# Minibinder mutations against a halobacterial FMN-binding protein

A phenylalanine in a loop near the target's C-terminus offers a binder an aromatic surface, in a site that also includes hydrophobic strand residues and several basic side chains. The target is a pyridoxamine 5'-phosphate oxidase-related FMN-binding protein from Halobacteria.

Target sequence: MEIVENTLESSIDEVLARPLFCFLGTTAPTGEPRVSPLWFLWEDEYVWILGDTVGKSYTGRIEARPESAVAVVDAEPTSGRVHHVGMRGRAELVALDADRVRRLLGNYLGDDPDQWDPRFVDLDPERWSFVRFSPETVVARDQSFAPSLADE

Starting binder sequence: GVEIWEDMYEMFKLFYQEFEEEGELGDEELKQQLLDLMQQYKEELQKLENDPVVQQGGQNDELMQKLFILMNQIFEVIQKIMMKNH

Modelled complex:
């Protein structure tokens, strides 16, 4: 991947490790842009998303047109922190890996799978796939502002 | 600085459209919360766009703080919609 711009004092990896959701941009068959809010895992320089190939249209859109975009925003209103990571690249559907599923869901549901809602346990590999997004270009920006409390 | 807030509003509209097409807005309370918060966000965004200090290249921290709070509230409702439909 090519990092076109990076103004973060921290790293891109630190932003993408937080339990945020991503905005997945795909293209409908009509050419219309679509954006899906999804849980994700940043690992091995891919964005991994659990894709319901039966219940979610973005999986079919990816199969038809792999050109995609991913954006992540980490915004905290008390501090005025705004970290933005925008990516352009390509996505594909790949088979689940049980350890990677556990790491992805662990970011949102906690580290103990015994405490998870049962609907996240034993995902059907005939229905669920990973969306694996491969970034080609990355823009990372610190767009933080100083709230009025910083005038001291 | 207004451009990021404008872009976020367009993203919220696209999120709503995606939820609607997937049939994920069946919970009327969550649907109305999302629409209400998006309307409030739009109203505060219009105030930011029309603020004389911002139009001269400055910042309005009070309005930006309100937009941040609304954005996080919208994200919380989006999260609830996602949890309900997974």
């Amino acid at each position: 991947m090519e990092i076109v711009e990076n103004t973060l004092e921290s790293s891109i990896d630190e932003v993408l490790a937080r339990p945020l959701f991503c905005f997945l941009g795909t293209t409908a068959p009509t050419g219309e842009p679509r954006v899906s809010p999804l849980w994700f895992l940043w690992e091995d320089e891919y964005v991994w998303i659990l894709g319901d190939t039966v219940g979610k249209s973005y999986t079919g859109r990816i199969e038809a047109r792999p050109e995609s975009a991913v954006a992540v925003v980490d915004a905290e209103p008390t501090s005025g922190r705004v970290h933005h990571v925008g990516m352009r690249g390509r996505a594909e559907l790949v088979a689940l890996d049980a350890d990677r599923v556990r790491r992805l869901l662990g970011n949102y549901l906690g580290d103990d799978p015994d405490q998870w809602d049962p609907r996240f346990v034993d995902l059907d590999p005939e229905r669920w796939s990973f969306v694996r997004f491969s970034p080609e270009t990355v823009v990372a920006r610190d767009q933080s502002f100083a709230p009025s409390l910083a005038d001291e | 600085g207004v451009e990021i807030w404008e872009d976020m509003y367009e993203m919220f509209k696209l999120f709503y459209q995606e939820f609607e097409e997937e049939g994920e807005l069946g919970d009327e309370e969550l649907k109305q919360q999302l629409l209400d918060l998006m309307q409030q966000y739009k109203e505060e965004l219009q105030k930011l766009e029309n603020d004389p200090v911002v139009q001269q290249g400055g910042q309005n921290d009070e309005l930006m703080q309100k937009l941040f709070i609304l954005m996080n509230q919208i994200f919380e409702v989006i999260q609830k919609i996602m949890m309900k439909n997974h």

The 86-residue minibinder meets the target mainly through helices 1 and 4. Every structure here, and every gain, loss or tie in binding, is a computational estimate rather than a measurement. Each step mutates the binder, working from the best design so far.

## Step 1: Glu22→Lys

Glu22, in helix 1, hydrogen bonds to the side chain and backbone of target Ser57. For the lysine variant, predicted affinity falls steeply relative to the starting design, which is retained. The binder cannot be placed reliably, but repulsion from the target's nearby Lys56 and Arg61 is a plausible cause.

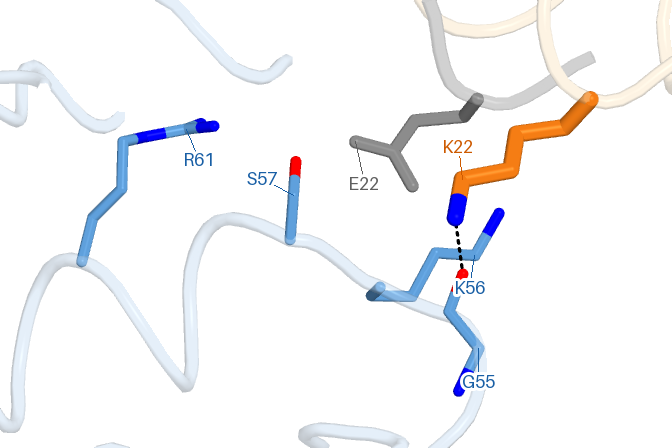
Glu22→Lys near target Lys56, Ser57 and Arg61, with the old side chain gray, the new one orange and target residues blue. In every panel, a dashed line is a polar contact in that particular model; a bond that most other predictions lack is treated as absent in the text.

## Step 2: Phe68→Leu

Phe68, in helix 4, lies against target Glu76, Pro77, Gly80, Val82 and Phe145. Leucine renders the modelled binder much stickier and is carried forward. It keeps these partners except Glu76, while binder Asn72 gains a hydrogen bond to the target's Ala75 backbone and binder Glu22 a salt bridge to target Arg61. The smaller side chain may let the binder settle closer.

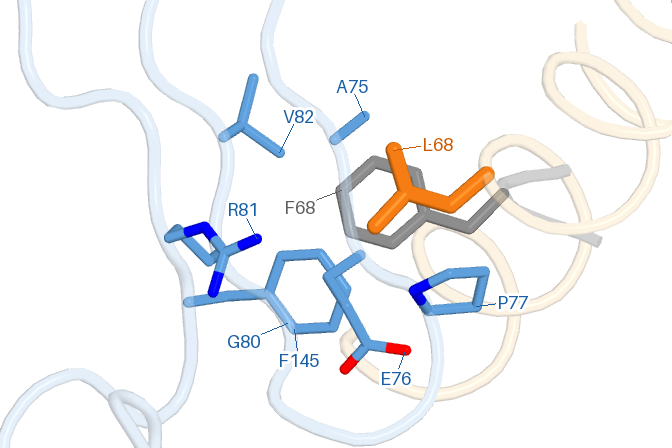
Phe68→Leu among target Glu76, Pro77, Gly80, Val82 and Phe145.

## Step 3: Leu14→Asp

Leu14, in helix 1, rests on target Val35. With aspartate here, predicted binding gets much worse, so leucine stays. Asp14 only grazes target Arg34 and Val35, and binder Phe15 and Phe19 lose hydrophobic contacts. A short, charged side chain probably covers this nonpolar spot poorly.

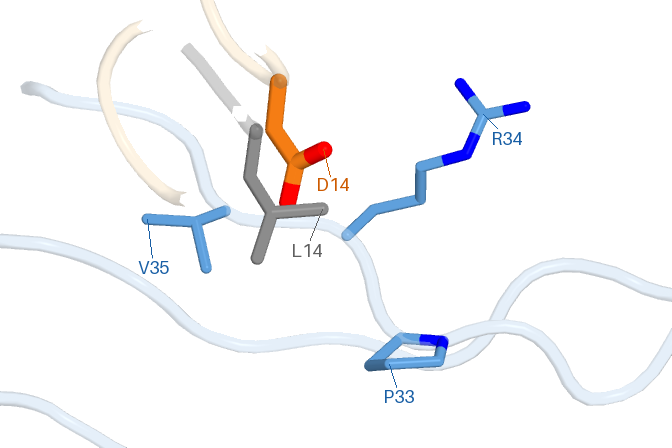
Leu14→Asp beside target Pro33, Arg34 and Val35.

## Step 4: Asp61→Tyr/Phe75→Met

In helix 4, Asp61 touches target Phe145, and Phe75 meets target Phe21 and Phe23. The pair produces far looser computed binding than the best design so far and is dropped. Tyr61 adds target Leu149, but Met75 loses target Phe23, and polar links to target Arg61 and Trp39 disappear. Neither mutation can be blamed alone.

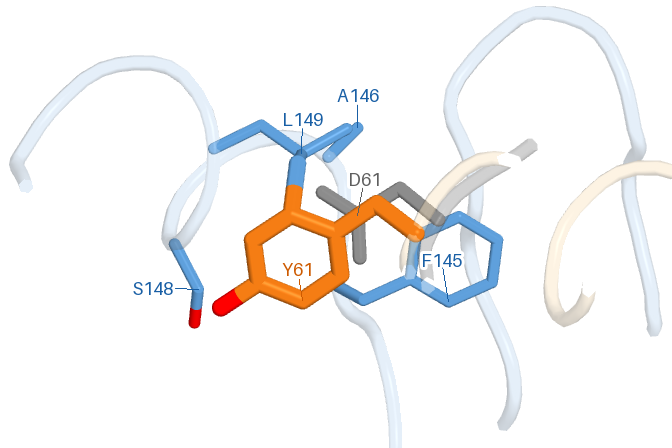
Asp61→Tyr near target Phe145, Ser148 and Leu149.

## Step 5: His86→Gln

His86, the binder's last residue, lies against target Arg119, Phe120 and Trp128. For the glutamine variant, predicted affinity stays level, and histidine remains. Gln86 touches only Arg119, suggesting that the aromatic contacts at this tip contribute little.

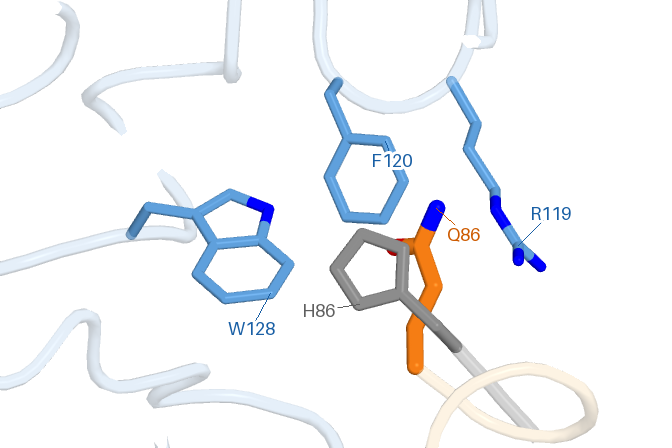
His86→Gln beside target Arg119, Phe120 and Trp128.

## Step 6: Ile78→Met

Ile78, in helix 4, sits against target Phe21 and Pro37. Methionine is predicted to make the binder far less sticky and is not kept. It trades target Phe21 for Phe23, while binder Phe15 loses target Phe23 and Val35. The longer, unbranched chain may intrude where helix 1 docks.

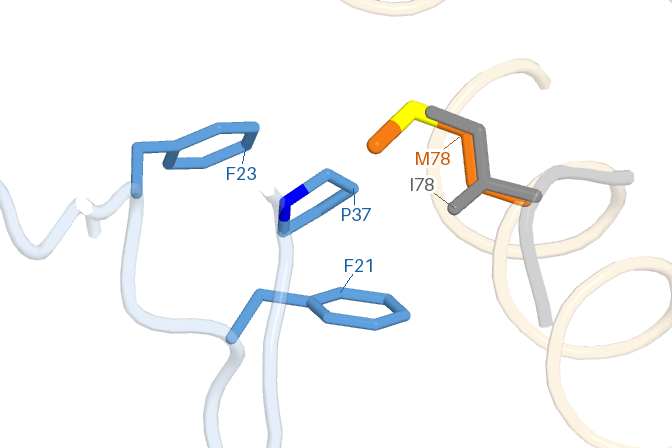
Ile78→Met among target Phe21, Phe23 and Pro37.

## Step 7: Ile4→Phe/Asp61→Pro

Ile4, early in helix 1, touches target Gln143, and Asp61 touches target Phe145. With these mutations, modelled binding gets better, and both are carried forward. Phe4 reaches target Val73, Val82 and His84 as well as Gln143, while Pro61 rests on target Pro147. The ring may fill spare room and proline may steady helix 4, but their contributions cannot be separated.

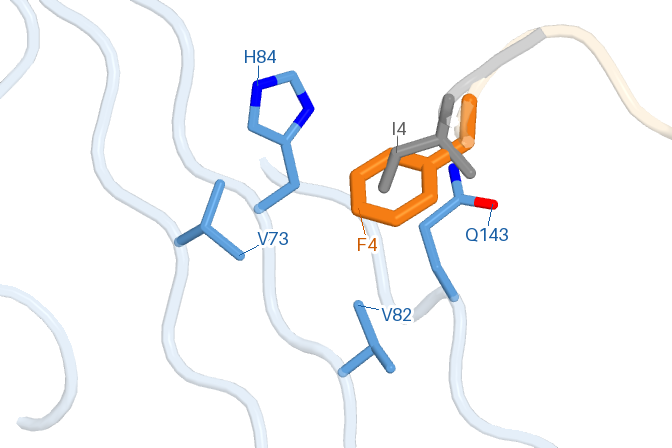
Ile4→Phe near target Val73, Val82, His84 and Gln143.

## Step 8: Phe15→Val

Phe15, in helix 1, covers target Phe23, Val35 and Pro37. Compared with the best design so far, valine produces tighter predicted binding and is kept. It reaches the same partners, and binder Phe75 gains target Val73, although binder Met8 and Gln79 lose contacts. A compact side chain probably fits this patch with less crowding.

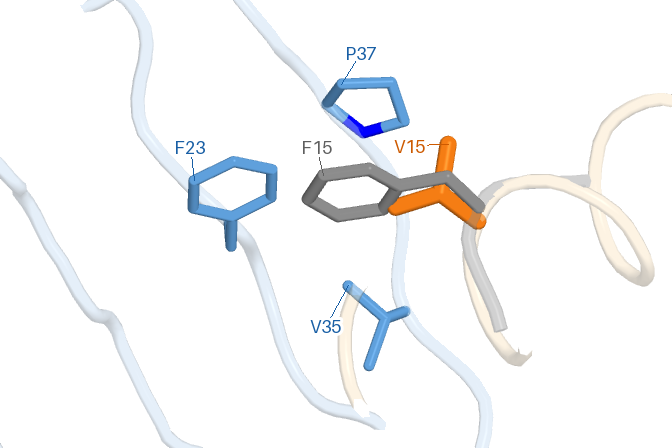
Phe15→Val against target Phe23, Val35 and Pro37.

## Step 9: Leu14→Val/Leu68→Tyr

Leu14 touches target Val35, while Leu68 nestles among target residues including Pro77, Val82 and Phe145. For this variant, expected affinity falls, and both leucines stay. Val14 adds target Arg34. Tyr68 hydrogen bonds to the target backbone at Glu76 and Pro77 but loses Phe145. A ring may again be too bulky at position 68, though the valine could share responsibility.

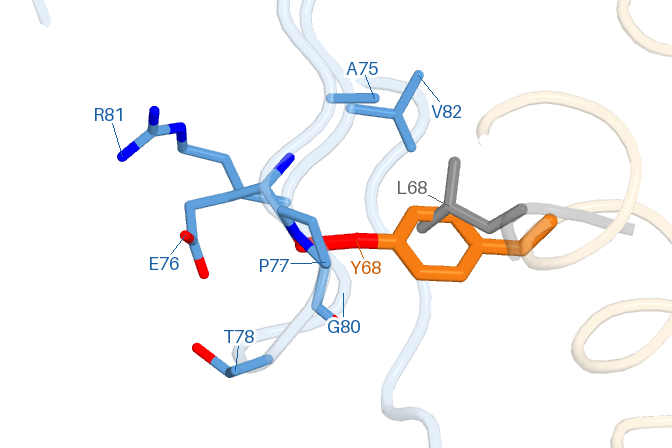
Leu68→Tyr among target Ala75, Glu76, Pro77 and Val82.

## Step 10: Glu22→Gln

Glu22 now hydrogen bonds to target Ser57 and pairs with target Arg61. Glutamine leaves the modelled binder about as sticky as before and is not adopted. It gives up the salt bridge, keeps the Ser57 bonds and adds one to the target's Gly55 backbone. Negative charge appears optional here.

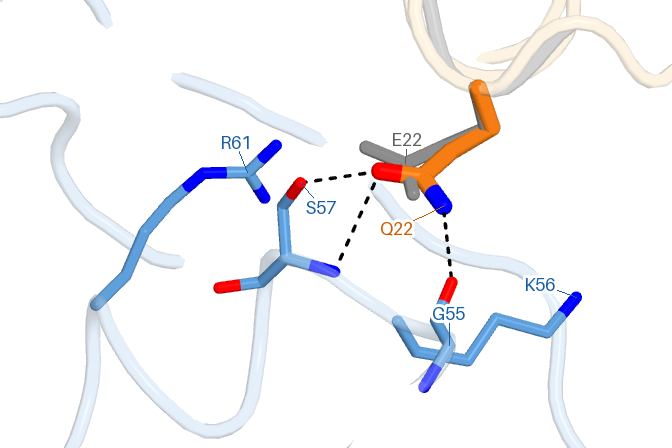
Glu22→Gln near target Gly55, Ser57 and Arg61.

## Step 11: Met64→Arg

Met64, in helix 4, leans on target Phe145. With arginine, predicted binding stays where it was, so methionine remains. Arg64 meets the same ring, its long aliphatic stem presumably standing in for methionine.

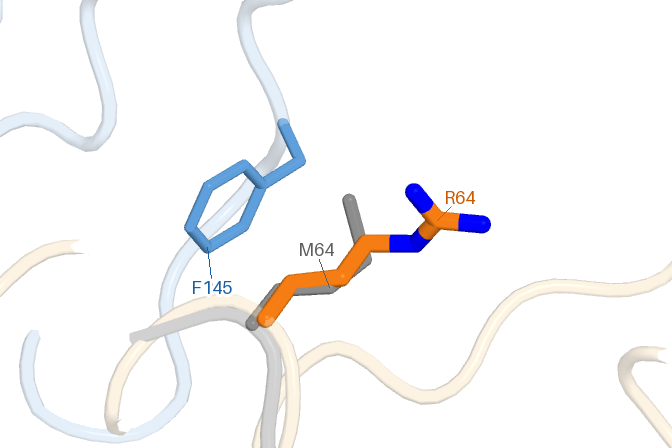
Met64→Arg beside target Phe145.

## Step 12: Leu14→Lys/Val15→Tyr

Both original residues touch target Val35, and Val15 also meets target Phe23 and Pro37. Together the mutations produce looser computed binding and are discarded. Lys14 keeps Val35 and adds target Pro33, but Tyr15 retains only Pro37. This fits a preference for a small residue at position 15, although lysine near target Arg34 could also hurt.

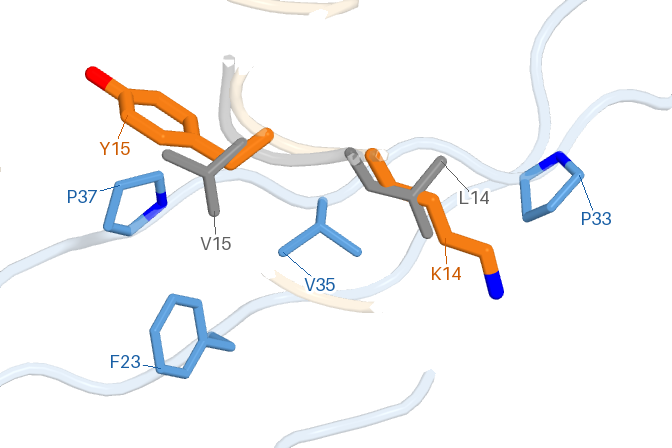
Leu14→Lys/Val15→Tyr near target Phe23, Pro33, Val35 and Pro37.

## Step 13: Pro61→Asn/His86→Gln

Pro61 contacts target Pro147, and His86 contacts target Arg119, Phe120 and Trp128. Predicted affinity holds level for this variant, and neither mutation is kept. Asn61 touches target Phe145 and hydrogen bonds to the Ala146 backbone. Gln86 touches Phe120 and bonds to Arg119 through its own backbone. Both positions seem to allow alternative contacts.

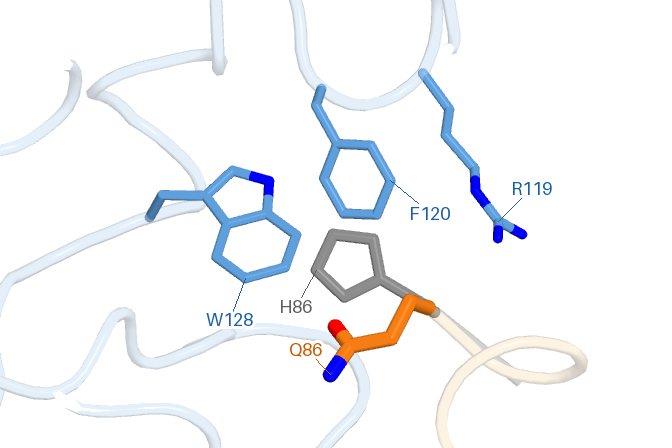
His86→Gln with target Arg119, Phe120 and Trp128.

## Step 14: Gln59→Glu/Asn72→Gln

Gln59, in a loop, only brushes target Phe145. Asn72, in helix 4, touches target Pro77 and hydrogen bonds to the target's Ala75 backbone. The pair makes the modelled binder neither more nor less sticky and is set aside. The new residues reproduce the old contacts, which probably explains the tie.

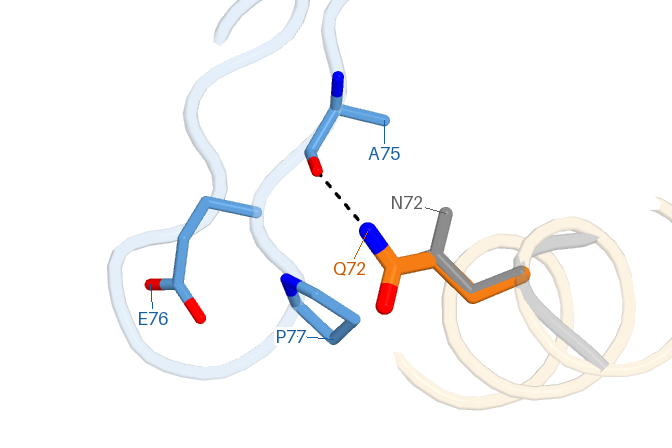
Asn72→Gln beside target Ala75, Glu76 and Pro77.

## Step 15: Glu22→Leu

Glu22 makes polar contacts with target Ser57 and Arg61. When leucine replaces it, computed binding stays about where it was, and glutamate is retained. Leu22 loses those contacts and lies against target Lys56 instead. Either the polar bonds are worth little or the new packing compensates.

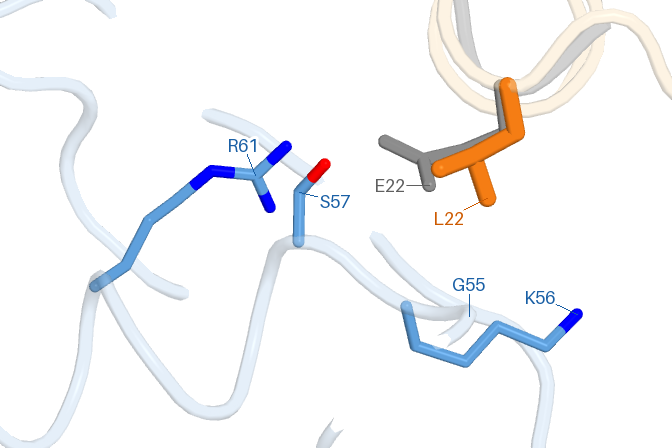
Glu22→Leu near target Lys56, Ser57 and Arg61.

## Step 16: Phe4→Tyr/Met64→Tyr

Phe4 sits against target Val82, His84 and Gln143, and Met64 against target Phe145. The tyrosines produce equivalent predicted binding and are not carried forward. Both keep these partners, and Tyr4 adds a hydrogen bond to His84. That bond may merely repay the cost of taking the hydroxyl out of water.

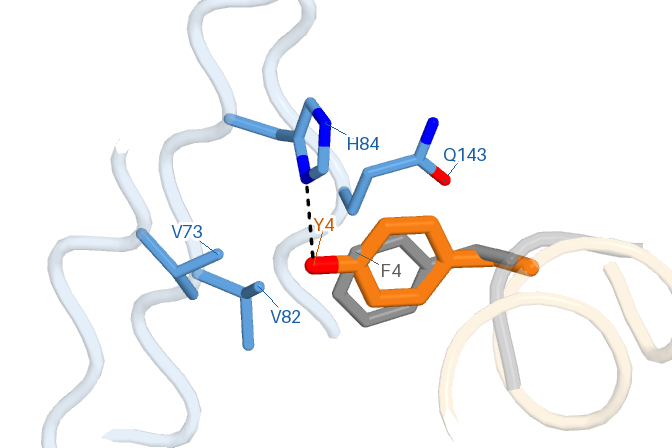
Phe4→Tyr among target Val73, Val82, His84 and Gln143.

## Step 17: Glu21→Gln

Glu21, in helix 1, forms a salt bridge with target Arg34. For the glutamine variant, expected affinity stays level, so glutamate remains. Gln21 hydrogen bonds to Arg34 instead, and binder Glu22 loses its bridge to target Arg61. Neither salt bridge appears essential.

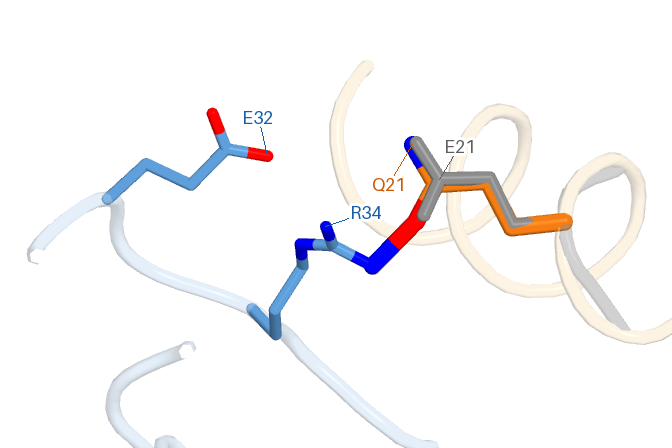
Glu21→Gln beside target Glu32 and Arg34.

## Step 18: Phe75→Gln/His86→Asn

Phe75 contacts target Phe21, Phe23 and Val73, while His86 contacts target Arg119, Phe120 and Trp128. The pair leaves the binder about equally sticky in the prediction and is not adopted. Gln75 keeps only Phe21, and Asn86 hardly reaches the target. Binder Glu24 and Asn85 gain contacts with target Lys56, but these do not clearly explain why so much lost packing is tolerated.

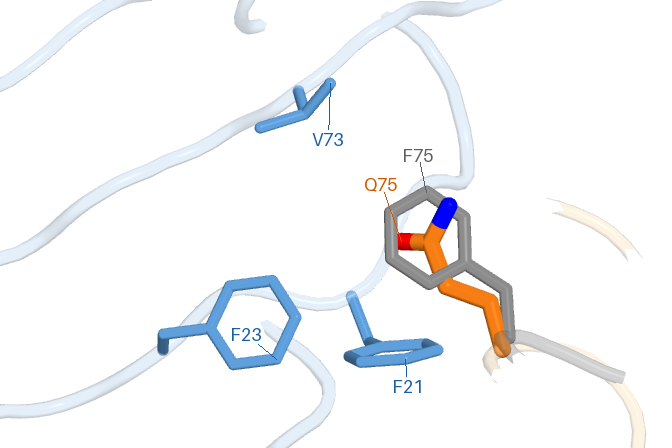
Phe75→Gln near target Phe21, Phe23 and Val73.

## Step 19: Met11→Ile/Glu22→Asp

In helix 1, Met11 touches target Phe23 and Val35, and Glu22 engages target Ser57 and Arg61. With this pair, modelled binding stays where it was, and neither mutation is kept. Ile11 loses Val35, while Asp22 keeps the Ser57 hydrogen bonds and swaps Arg61 for target Lys56. New packing by binder Phe4, Met8 and Leu14 may offset the losses.

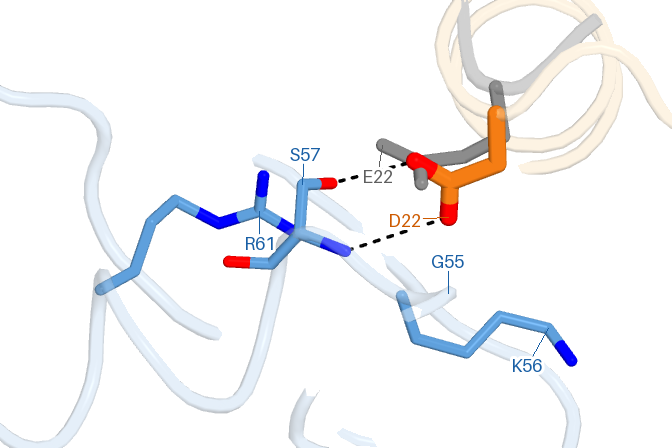
Glu22→Asp near target Lys56, Ser57 and Arg61.

## Ile4→Phe/Phe15→Val/Asp61→Pro/Phe68→Leu

The best design overall carries the mutations from steps 2, 7 and 8. It is predicted to bind far better than the start, with a confidently modelled interface.

Final binder sequence: GVEFWEDMYEMFKLVYQEFEEEGELGDEELKQQLLDLMQQYKEELQKLENDPVVQQGGQNPELMQKLLILMNQIFEVIQKIMMKNH

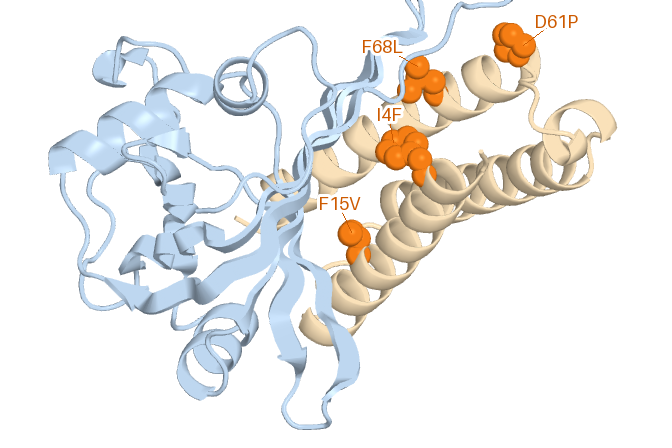
The whole final complex, with the target pale blue, the binder pale orange and side chains that differ from the start as orange spheres.

## What the predictions favor

The predictions favor hydrophobic side chains sized to fit. The clearest cases are leucine at binder position 68, against target Pro77, Val82 and Phe145, and valine at 15, against target Phe23, Val35 and Pro37. Both outperform phenylalanine. Binder Leu14 and Ile78 are also worth preserving, covering target Val35 and target Phe21 and Pro37 respectively. Binder Phe4 and Pro61 help as a pair.

Binder positions 21, 64 and 86 tolerate the replacements tried, and position 22 accepts acidic, amide or nonpolar side chains. Extra hydrogen bonds do not reliably improve predicted affinity.

The binder changes to avoid are lysine at 22, facing a basic part of the target, aspartate at 14, methionine at 78 and the Asp61→Tyr/Phe75→Met combination. Aromatic bulk at 15 or 68 is also disfavored, though the evidence against tyrosine comes only from paired mutations.